Researcher: The target is a type II toxin-antitoxin system Phd/YefM family antitoxin from Lactiplantibacillus: MRAVPYNQFQRNLSNYMKQVNHDSDSLLVTTKQPENAIVVIGKRDYDAMQETMYLLSSEKTHAEINRGAAQFNDHSGG

The starting nanobody, numbered sequentially: QVQLQESGGGLVQAGGSLRLSCAASGRTGSINLVGWFRQAPGKEREFVAAILWLGPVTKYVDSVKGRFTISRDNSKNTVYLEMNSLKPEDTAVYYCGAVALRRVGGTLPSEYDYWGQGTQVTVSS

The two are predicted to dock like this:
């Protein structure tokens, strides 16, 4: 996971938001106090992760849920 | 863009233990889920265990629950499968796979975007 100091993130917020979404990547924002660090992911990536968590926590399989996971991710394979 | 490399396979007696490693490299920030699968000769590749890349949620196939433990070391970009109380029926080639961050995956091999080359586990009686 790439790490970016808070001050650099703050100065370039718009660009990091674009990179995170375009690249489908996660970003660690670090601070002097480690307890204040955050992880940034794009909204579509977060939604996919939430659905994966649901599948892993249930007794249903991906196929049994018959969810449009590929439909939900309009950019399937990307 | 993501490369996976398994290690830790080998020959062990029934009741023994092995620890498999799956080292990820490349764009590891783009991983959602890592899973272990296994394939015995003449059989389909089957799900063993999976762990979220960004969280603690895990899943196991029923036949390994209580015997196998999947875990992750974020500092090493590595997922482990600790296999205890091994049985001859655990004999297979073990593969690690990864699901890309934007994709949804679980227990099906077709859901995984990246694969390692596999490591042989042989359990003798």
């Amino acid at each position: 996971m790439r790490a970016v100091p808070y001050n650099q993130f703050q100065r370039n917020l718009s660009n990091y938001m674009k990179q995170v979404n375009h690249d489908s990547d996660s970003l660690l924002v670090t601070t002097k106090q480690p307890e204040n660090a955050i992880v940034v992911i794009g909204k579509r990536d977060y939604d996919a992760m939430q659905e994966t968590m649901y599948l892993l926590s249930s007794e249903k399989t991906h196929a049994e849920i018959n969810r449009g996971a590929a439909q939900f991710n309009d950019h399937s394979g990307g | 863009q993501v490369q996976l490399q398994e290690s830790g396979g080998g020959l062990v007696q029934a009741g023994g233990s092995l620890r498999l490693s799956c080292a990820a490299s490349g764009r590891t920030g783009s991983i959602n889920l890592v899973g272990w699968f296994r394939q015995a000769p003449g059989k389909e590749r089957e799900f063993v265990a999976a762990i979220l890349w960004l969280g603690p949620v895990t899943k196991y196939v029923d036949s390994v629950k209580g015997r196998f433990t999947i875990s992750r070391d974020n500092s090493k970009n590595t997922v482990y499968l600790e296999m205890n109380s091994l049985k001859p029926e655990d004999t297979a080639v073990y593969y690690c796979g990864a699901v890309a961050l934007r994709r949804v995956g679980g227990t099906l091999p077709s859901e995984y975007d990246y694969w390692g080359q596999g490591t042989q586990v042989t359990v003798s009686s």

Modeller: All structures and outcomes here are computed predictions, and real binding may differ.

Researcher: Which is predicted to bind more tightly, the starting binder or one with G to V at position 55, T to V at 107 and E to D at 111?

Modeller: The variant, which becomes the template. The valines graze target M53 and L56, while the shorter D111 gives up a hydrogen bond to target H62. Binder L54 gains target I41, so better hydrophobic packing may outweigh the loss.

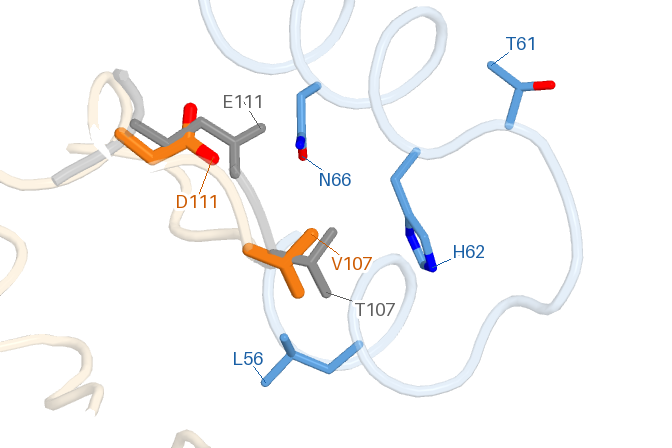
Mutations at 107 and 111 near target L56, H62 and N66, with old side chains gray, new ones orange and target residues blue. These views use one predicted model apiece and draw its polar contacts as dashes; the text goes by what most predictions agree on, which may be fewer bonds.

Researcher: Is predicted binding worse or better with G to S at position 29 and L to I at 101?

Modeller: Far worse. In CDR1, S29 bonds to target D25 but loses glycine's backbone hydrogen bonds to target S26. In CDR3, I101 shifts from target D25 to S24.

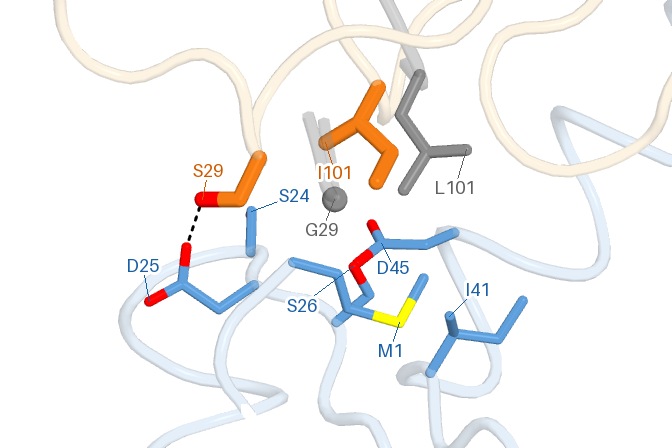
Binder S29 and I101 near target D25, S26 and D45.

Researcher: Should R to Y at position 27, L to F at 52 and L to M at 101 keep, gain or lose binding?

Modeller: Likely lose it. F52 adds target L56 and M101 trades target D25 for S24, but CDR1 loses its bonds to the backbone of target D23, S24 and S26, probably the greater cost.

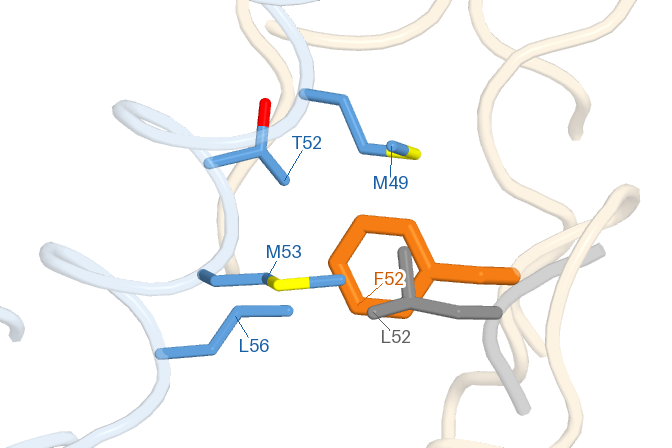
Binder F52 near target M49, M53 and L56.

Researcher: Are G to K at position 29, R to T at 102 and R to W at 103 favourable?

Modeller: Strongly unfavourable in the prediction, with no reliable pose. Lysine may crowd the spot where glycine meets target S26, though the mutations cannot be separated.

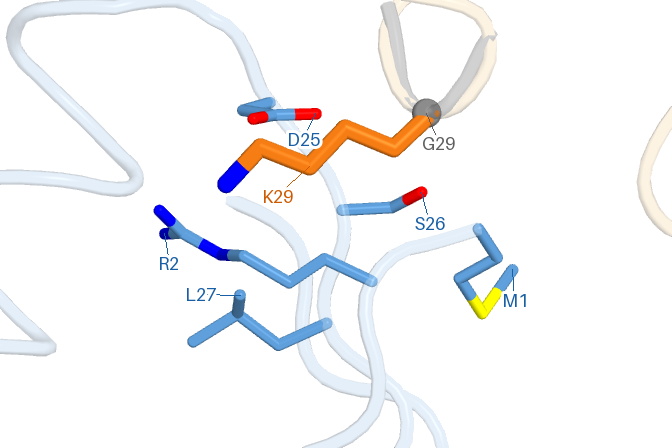
Binder K29 overlaid on the template's pose, near target D25 and S26.

Researcher: Do R to I at position 27, G to N at 29 and S to V at 30 improve binding?

Modeller: No, predicted binding is much worse. N29 bonds to target D25, but the original hydrogen bonds to target D23 through S26 disappear. Isoleucine and valine side chains cannot hydrogen-bond, so they seem ill suited to this polar loop.

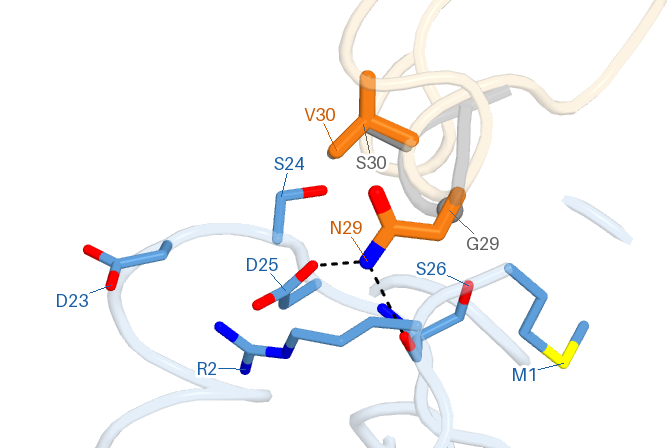
Binder N29 and V30 near target S24, D25 and S26.

Researcher: Do G to S at position 29, R to Y at 103 and V to P at 104 strengthen, weaken or preserve binding?

Modeller: Weaken it, by this estimate. S29 keeps the bonds to target S26 this time, and Y103, like arginine, only brushes the target. P104 loses target A48, a possible cause.

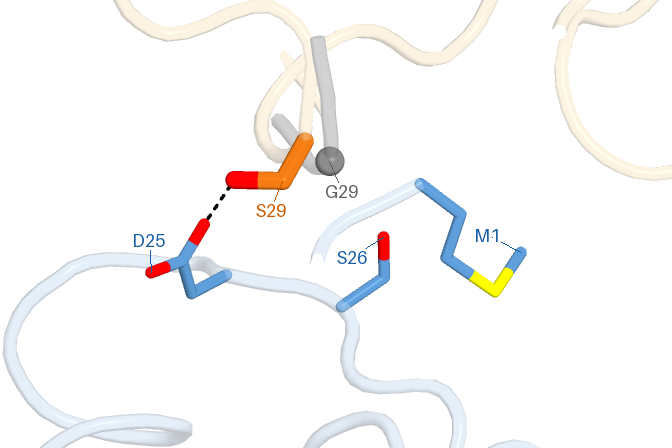
Binder S29 near target D25 and S26.

Researcher: Which should bind more tightly, the template or a design with N to L at position 32, V to P at 57 and V to I at 107?

Modeller: They look equivalent, so the template stays. L32 trades a hydrogen bond to target T52 for packing against it and M49. P57 keeps target M53, and I107 reaches target T61.

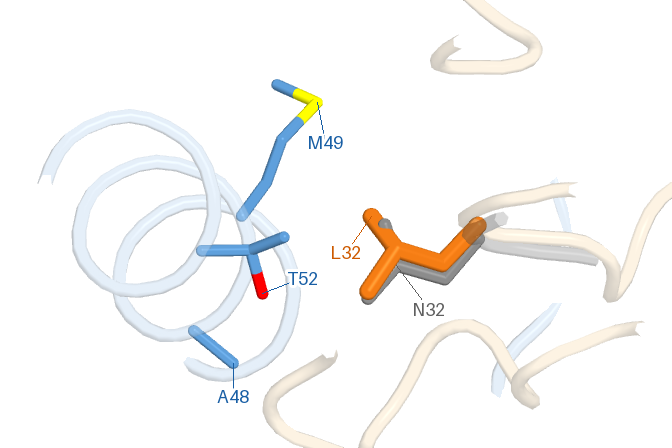
Binder L32 near target M49 and T52.

Researcher: Is binding worse or better with L to D at position 54, R to K at 102 and V to G at 107?

Modeller: Predicted far worse, with no dependable placement. L54 sat against hydrophobic target I41 and M49, where burying a charge is plausibly costly.

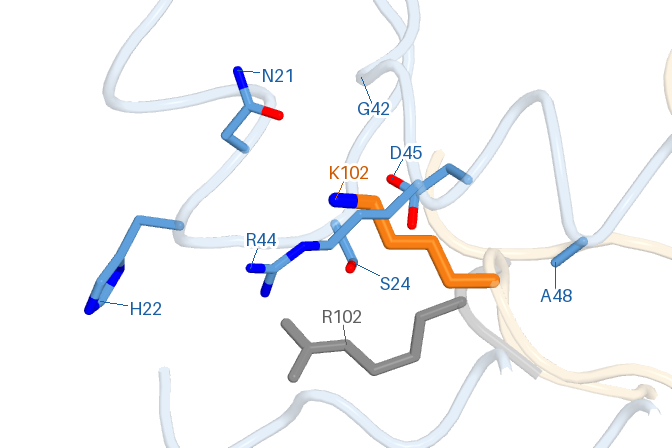
Binder K102 overlaid on the template's pose, near target S24 and D45.

Researcher: What is expected from T to M at position 28, N to W at 32 and G to R at 105?

Modeller: A large loss of binding, and an uncertain pose. Both N32 and the G105 backbone bonded to target T52, and bulky replacements may not fit there.

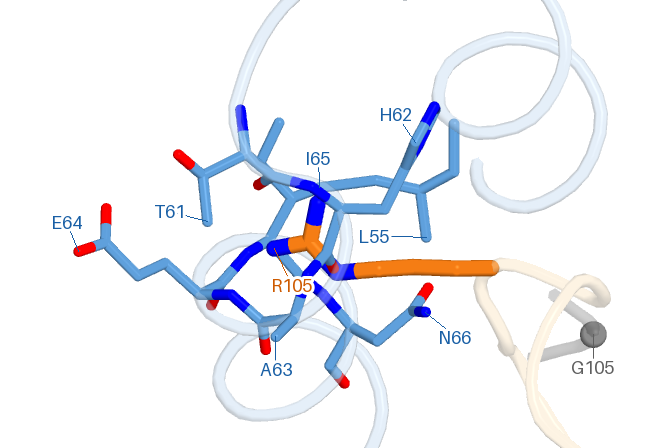
Binder R105 overlaid on the template's pose, near target L55 and H62.

Researcher: Are R to W at position 27, G to D at 29 and S to H at 30 favourable?

Modeller: Unfavourable, as modelled. W27 lies against target D23 and D25, and D29 keeps target S26 while adding M1 and R2. The extra contacts don't explain the decline, though replacing a positive charge with a negative one near two aspartates might.

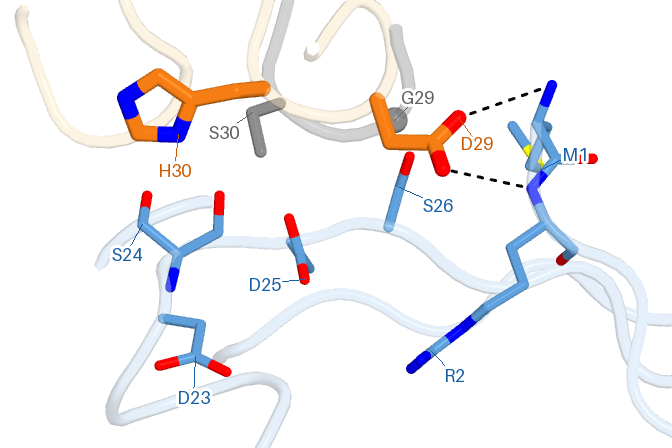
Binder D29 and H30 near target M1, S24 and S26.

Researcher: Do N to D at position 32, L to W at 101 and D to T at 111 make the binder stick better?

Modeller: No, predicted binding drops sharply. D32 loses its bond to target T52 and puts a charge against target M49. W101 touches more residues, but its bulk may displace CDR1, which loses bonds to target D23 and S24.

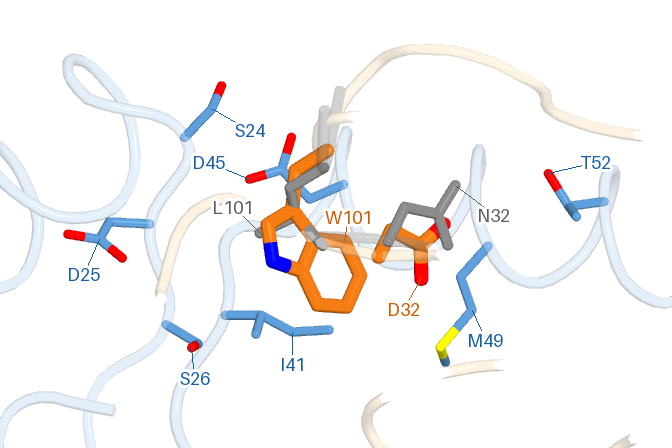
Binder D32 and W101 near target I41, D45 and M49.

Researcher: What is your estimate for K to R at position 59, L to F at 101 and R to N at 102?

Modeller: Weaker predicted binding. R59 adds a bond to the backbone of target L56, F101 spreads onto target S24, S26 and I41, and N102 keeps target S24. These contacts leave the loss unexplained.

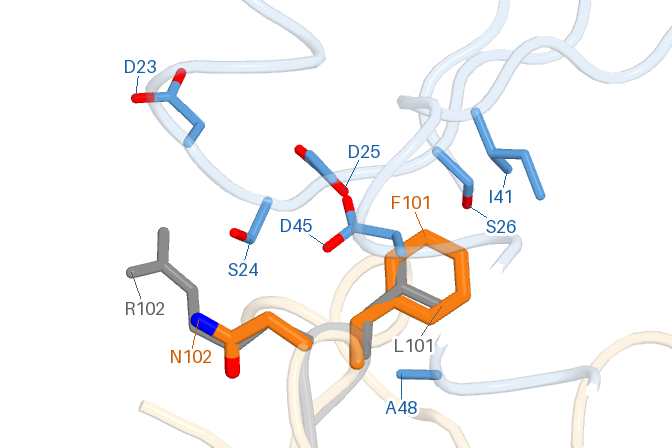
Binder F101 and N102 near target S24, I41 and D45.

Researcher: How does the template compare with R to L at position 27, G to T at 29 and V to L at 104?

Modeller: The template is predicted to bind far better. L27 lets go of target D23, T29 loses one bond to target S26, and L104 trades target A48 for L55.

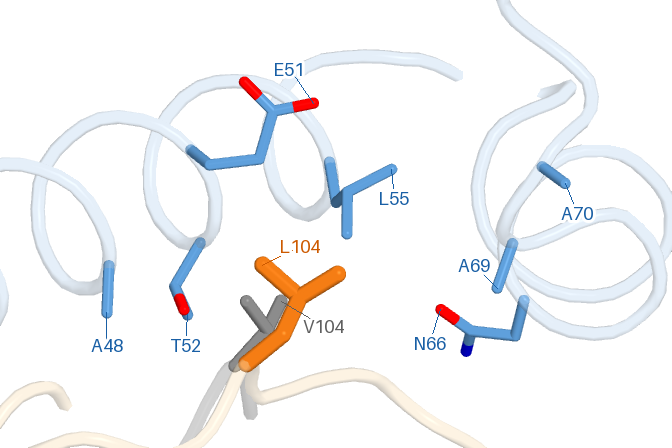
Binder L104 near target A48, E51 and L55.

Researcher: Is binding worse or better with N to L at position 32 and G to Q at 106?

Modeller: Far worse in the prediction, without a trustworthy pose. L32 was tolerated earlier, so suspicion falls on Q106. Glycine, which skimmed target L56, may let CDR3 bend as needed.

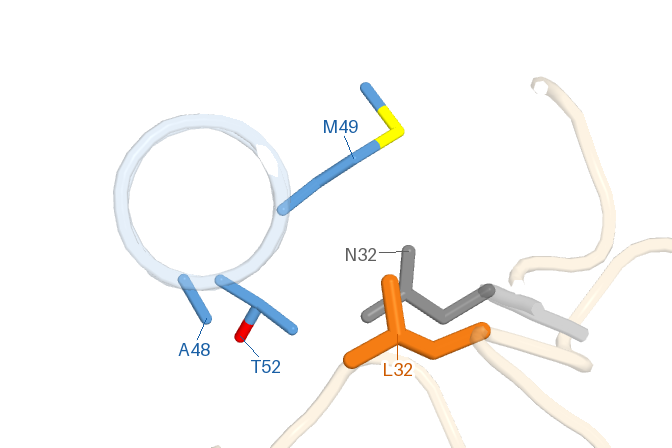
Binder L32 near target A48, M49 and T52.

Researcher: Should G to F at position 29, N to K at 32 and V to D at 104 keep, gain or lose binding?

Modeller: Likely lose much of it, and no convincing pose emerges. F29 may crowd target S26, and D104 may repel target E51, against which valine packed.

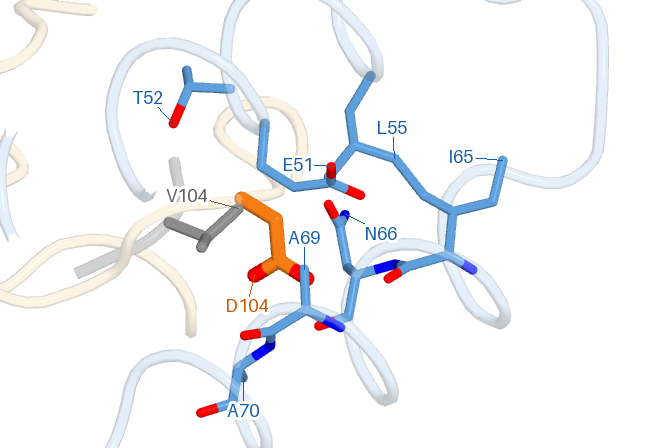
Binder D104 overlaid on the template's pose, near target E51 and L55.

Researcher: Are V to G at position 55, A to P at 100 and D to E at 111 favourable?

Modeller: Unfavourable, by prediction. P100, like alanine, makes no lasting contact. E111 regains its bond to target H62, but G55 leaves target M53 and binder L54 loses target I41, again suggesting that hydrophobic packing matters more.

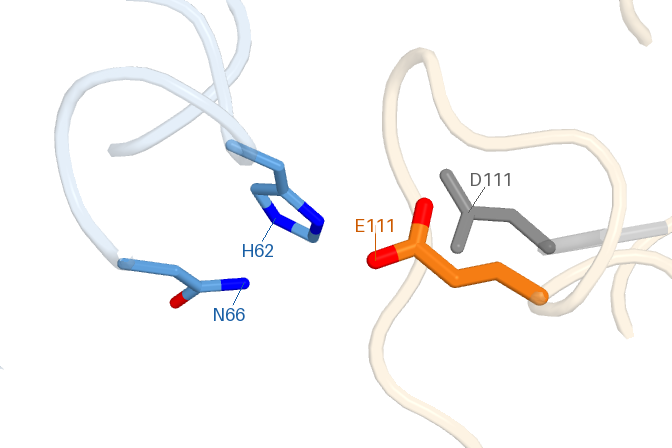
Binder E111 near target H62 and N66.

Researcher: Do W to M at position 53 and R to K at 102 improve binding?

Modeller: Yes, predicted binding improves, and this becomes the template. Binder position 53 stays off the target and K102 keeps target S24, so the effect seems indirect. Binder R27 gains a salt bridge to target D25, and binder V55 and L101 pack against target M53 and I41, although the bond from binder N32 to target T52 goes.

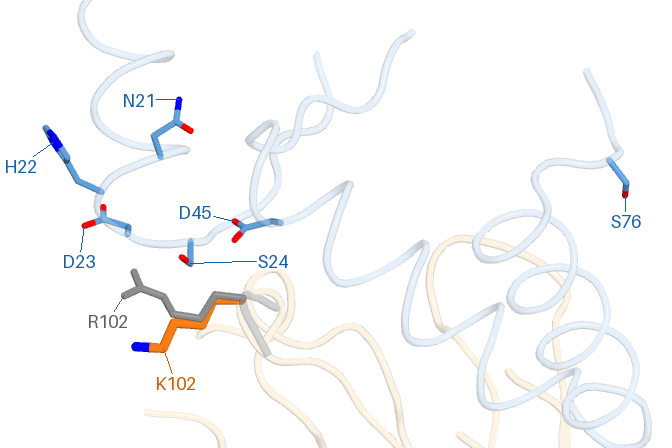
Binder K102 near target S24 and D45.

Researcher: Do I to T at position 31, K to I at 59 and R to K at 103 strengthen, weaken or preserve binding?

Modeller: Strengthen it, by this estimate, giving a new template. T31 and K103 still make little or no contact. Lysine 59 touched only target L56, whereas isoleucine also reaches H62 and I65, plausibly suiting this largely hydrophobic patch. The pose shifts, bringing binder framework residues R38 and A40 against target F72.

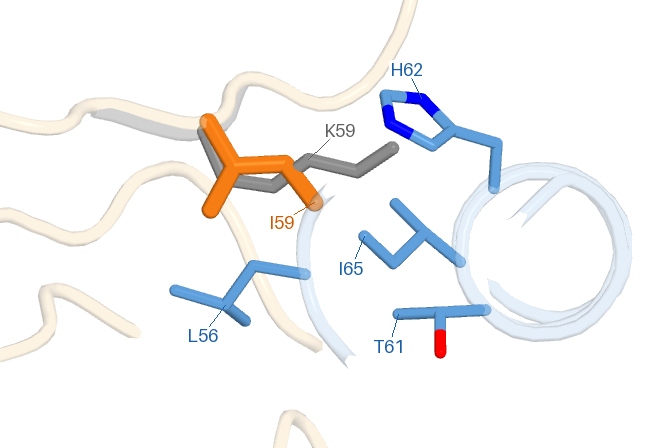
K to I at position 59, with the old binder overlaid on the new pose, near target L56, H62 and I65.

Researcher: Which should bind more tightly, the template or a design with L to F at position 101 and G to Y at 105?

Modeller: The template, by far. F101 loses target D25, and Y105 rests on target T52 without glycine's backbone hydrogen bond. Binder R38 and A40 also leave target F72.

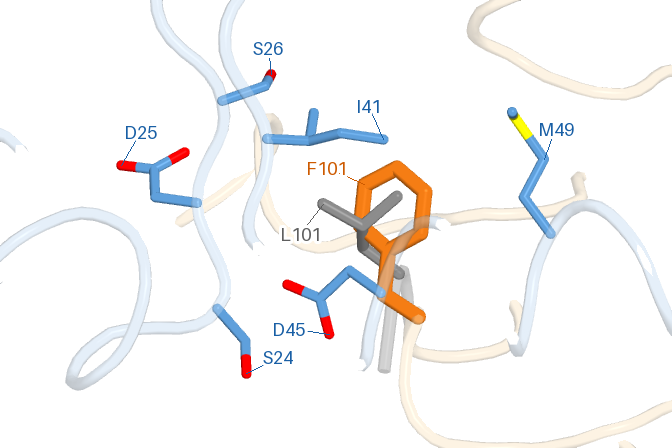
Binder F101 near target D25 and D45.

Researcher: Which design is best overall, and what does this target want?

Modeller: The template carrying T31, M53, V55, I59, K102, K103, V107 and D111, predicted to bind far better than the start: QVQLQESGGGLVQAGGSLRLSCAASGRTGSTNLVGWFRQAPGKEREFVAAILMLVPVTIYVDSVKGRFTISRDNSKNTVYLEMNSLKPEDTAVYYCGAVALKKVGGVLPSDYDYWGQGTQVTVSS

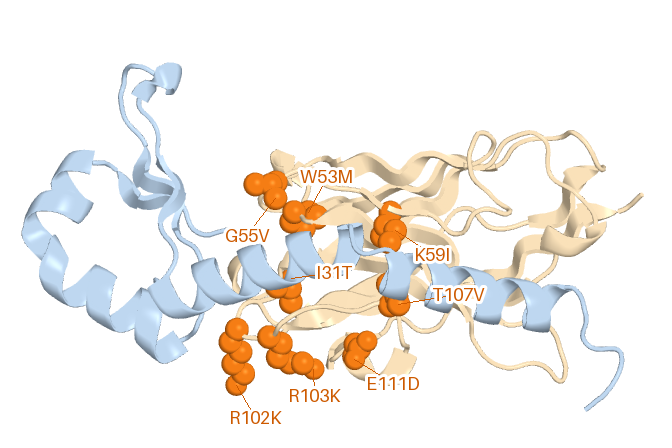
The final complex, with the target pale blue, the binder pale orange and mutated side chains as orange spheres.

Modeller: The predictions favour a polar CDR1 against target D23 through S26, with binder R27 for the salt bridge and G29 and S30 for backbone hydrogen bonds. Along the target's helices, they favour modest aliphatic side chains: binder L54 and V55 on M49, V57 on M53, I59 and V107 on I65, and V104 on A48. The framework covers target F72.

Keep binder L101 against target D25 and D45, and glycine at 105 and 106. Avoid bulk at 29, 101 and 105, and acidic residues at 54 and 104. Mutations always came in groups, so these preferences are inferences, and extra contacts alone often brought no predicted gain.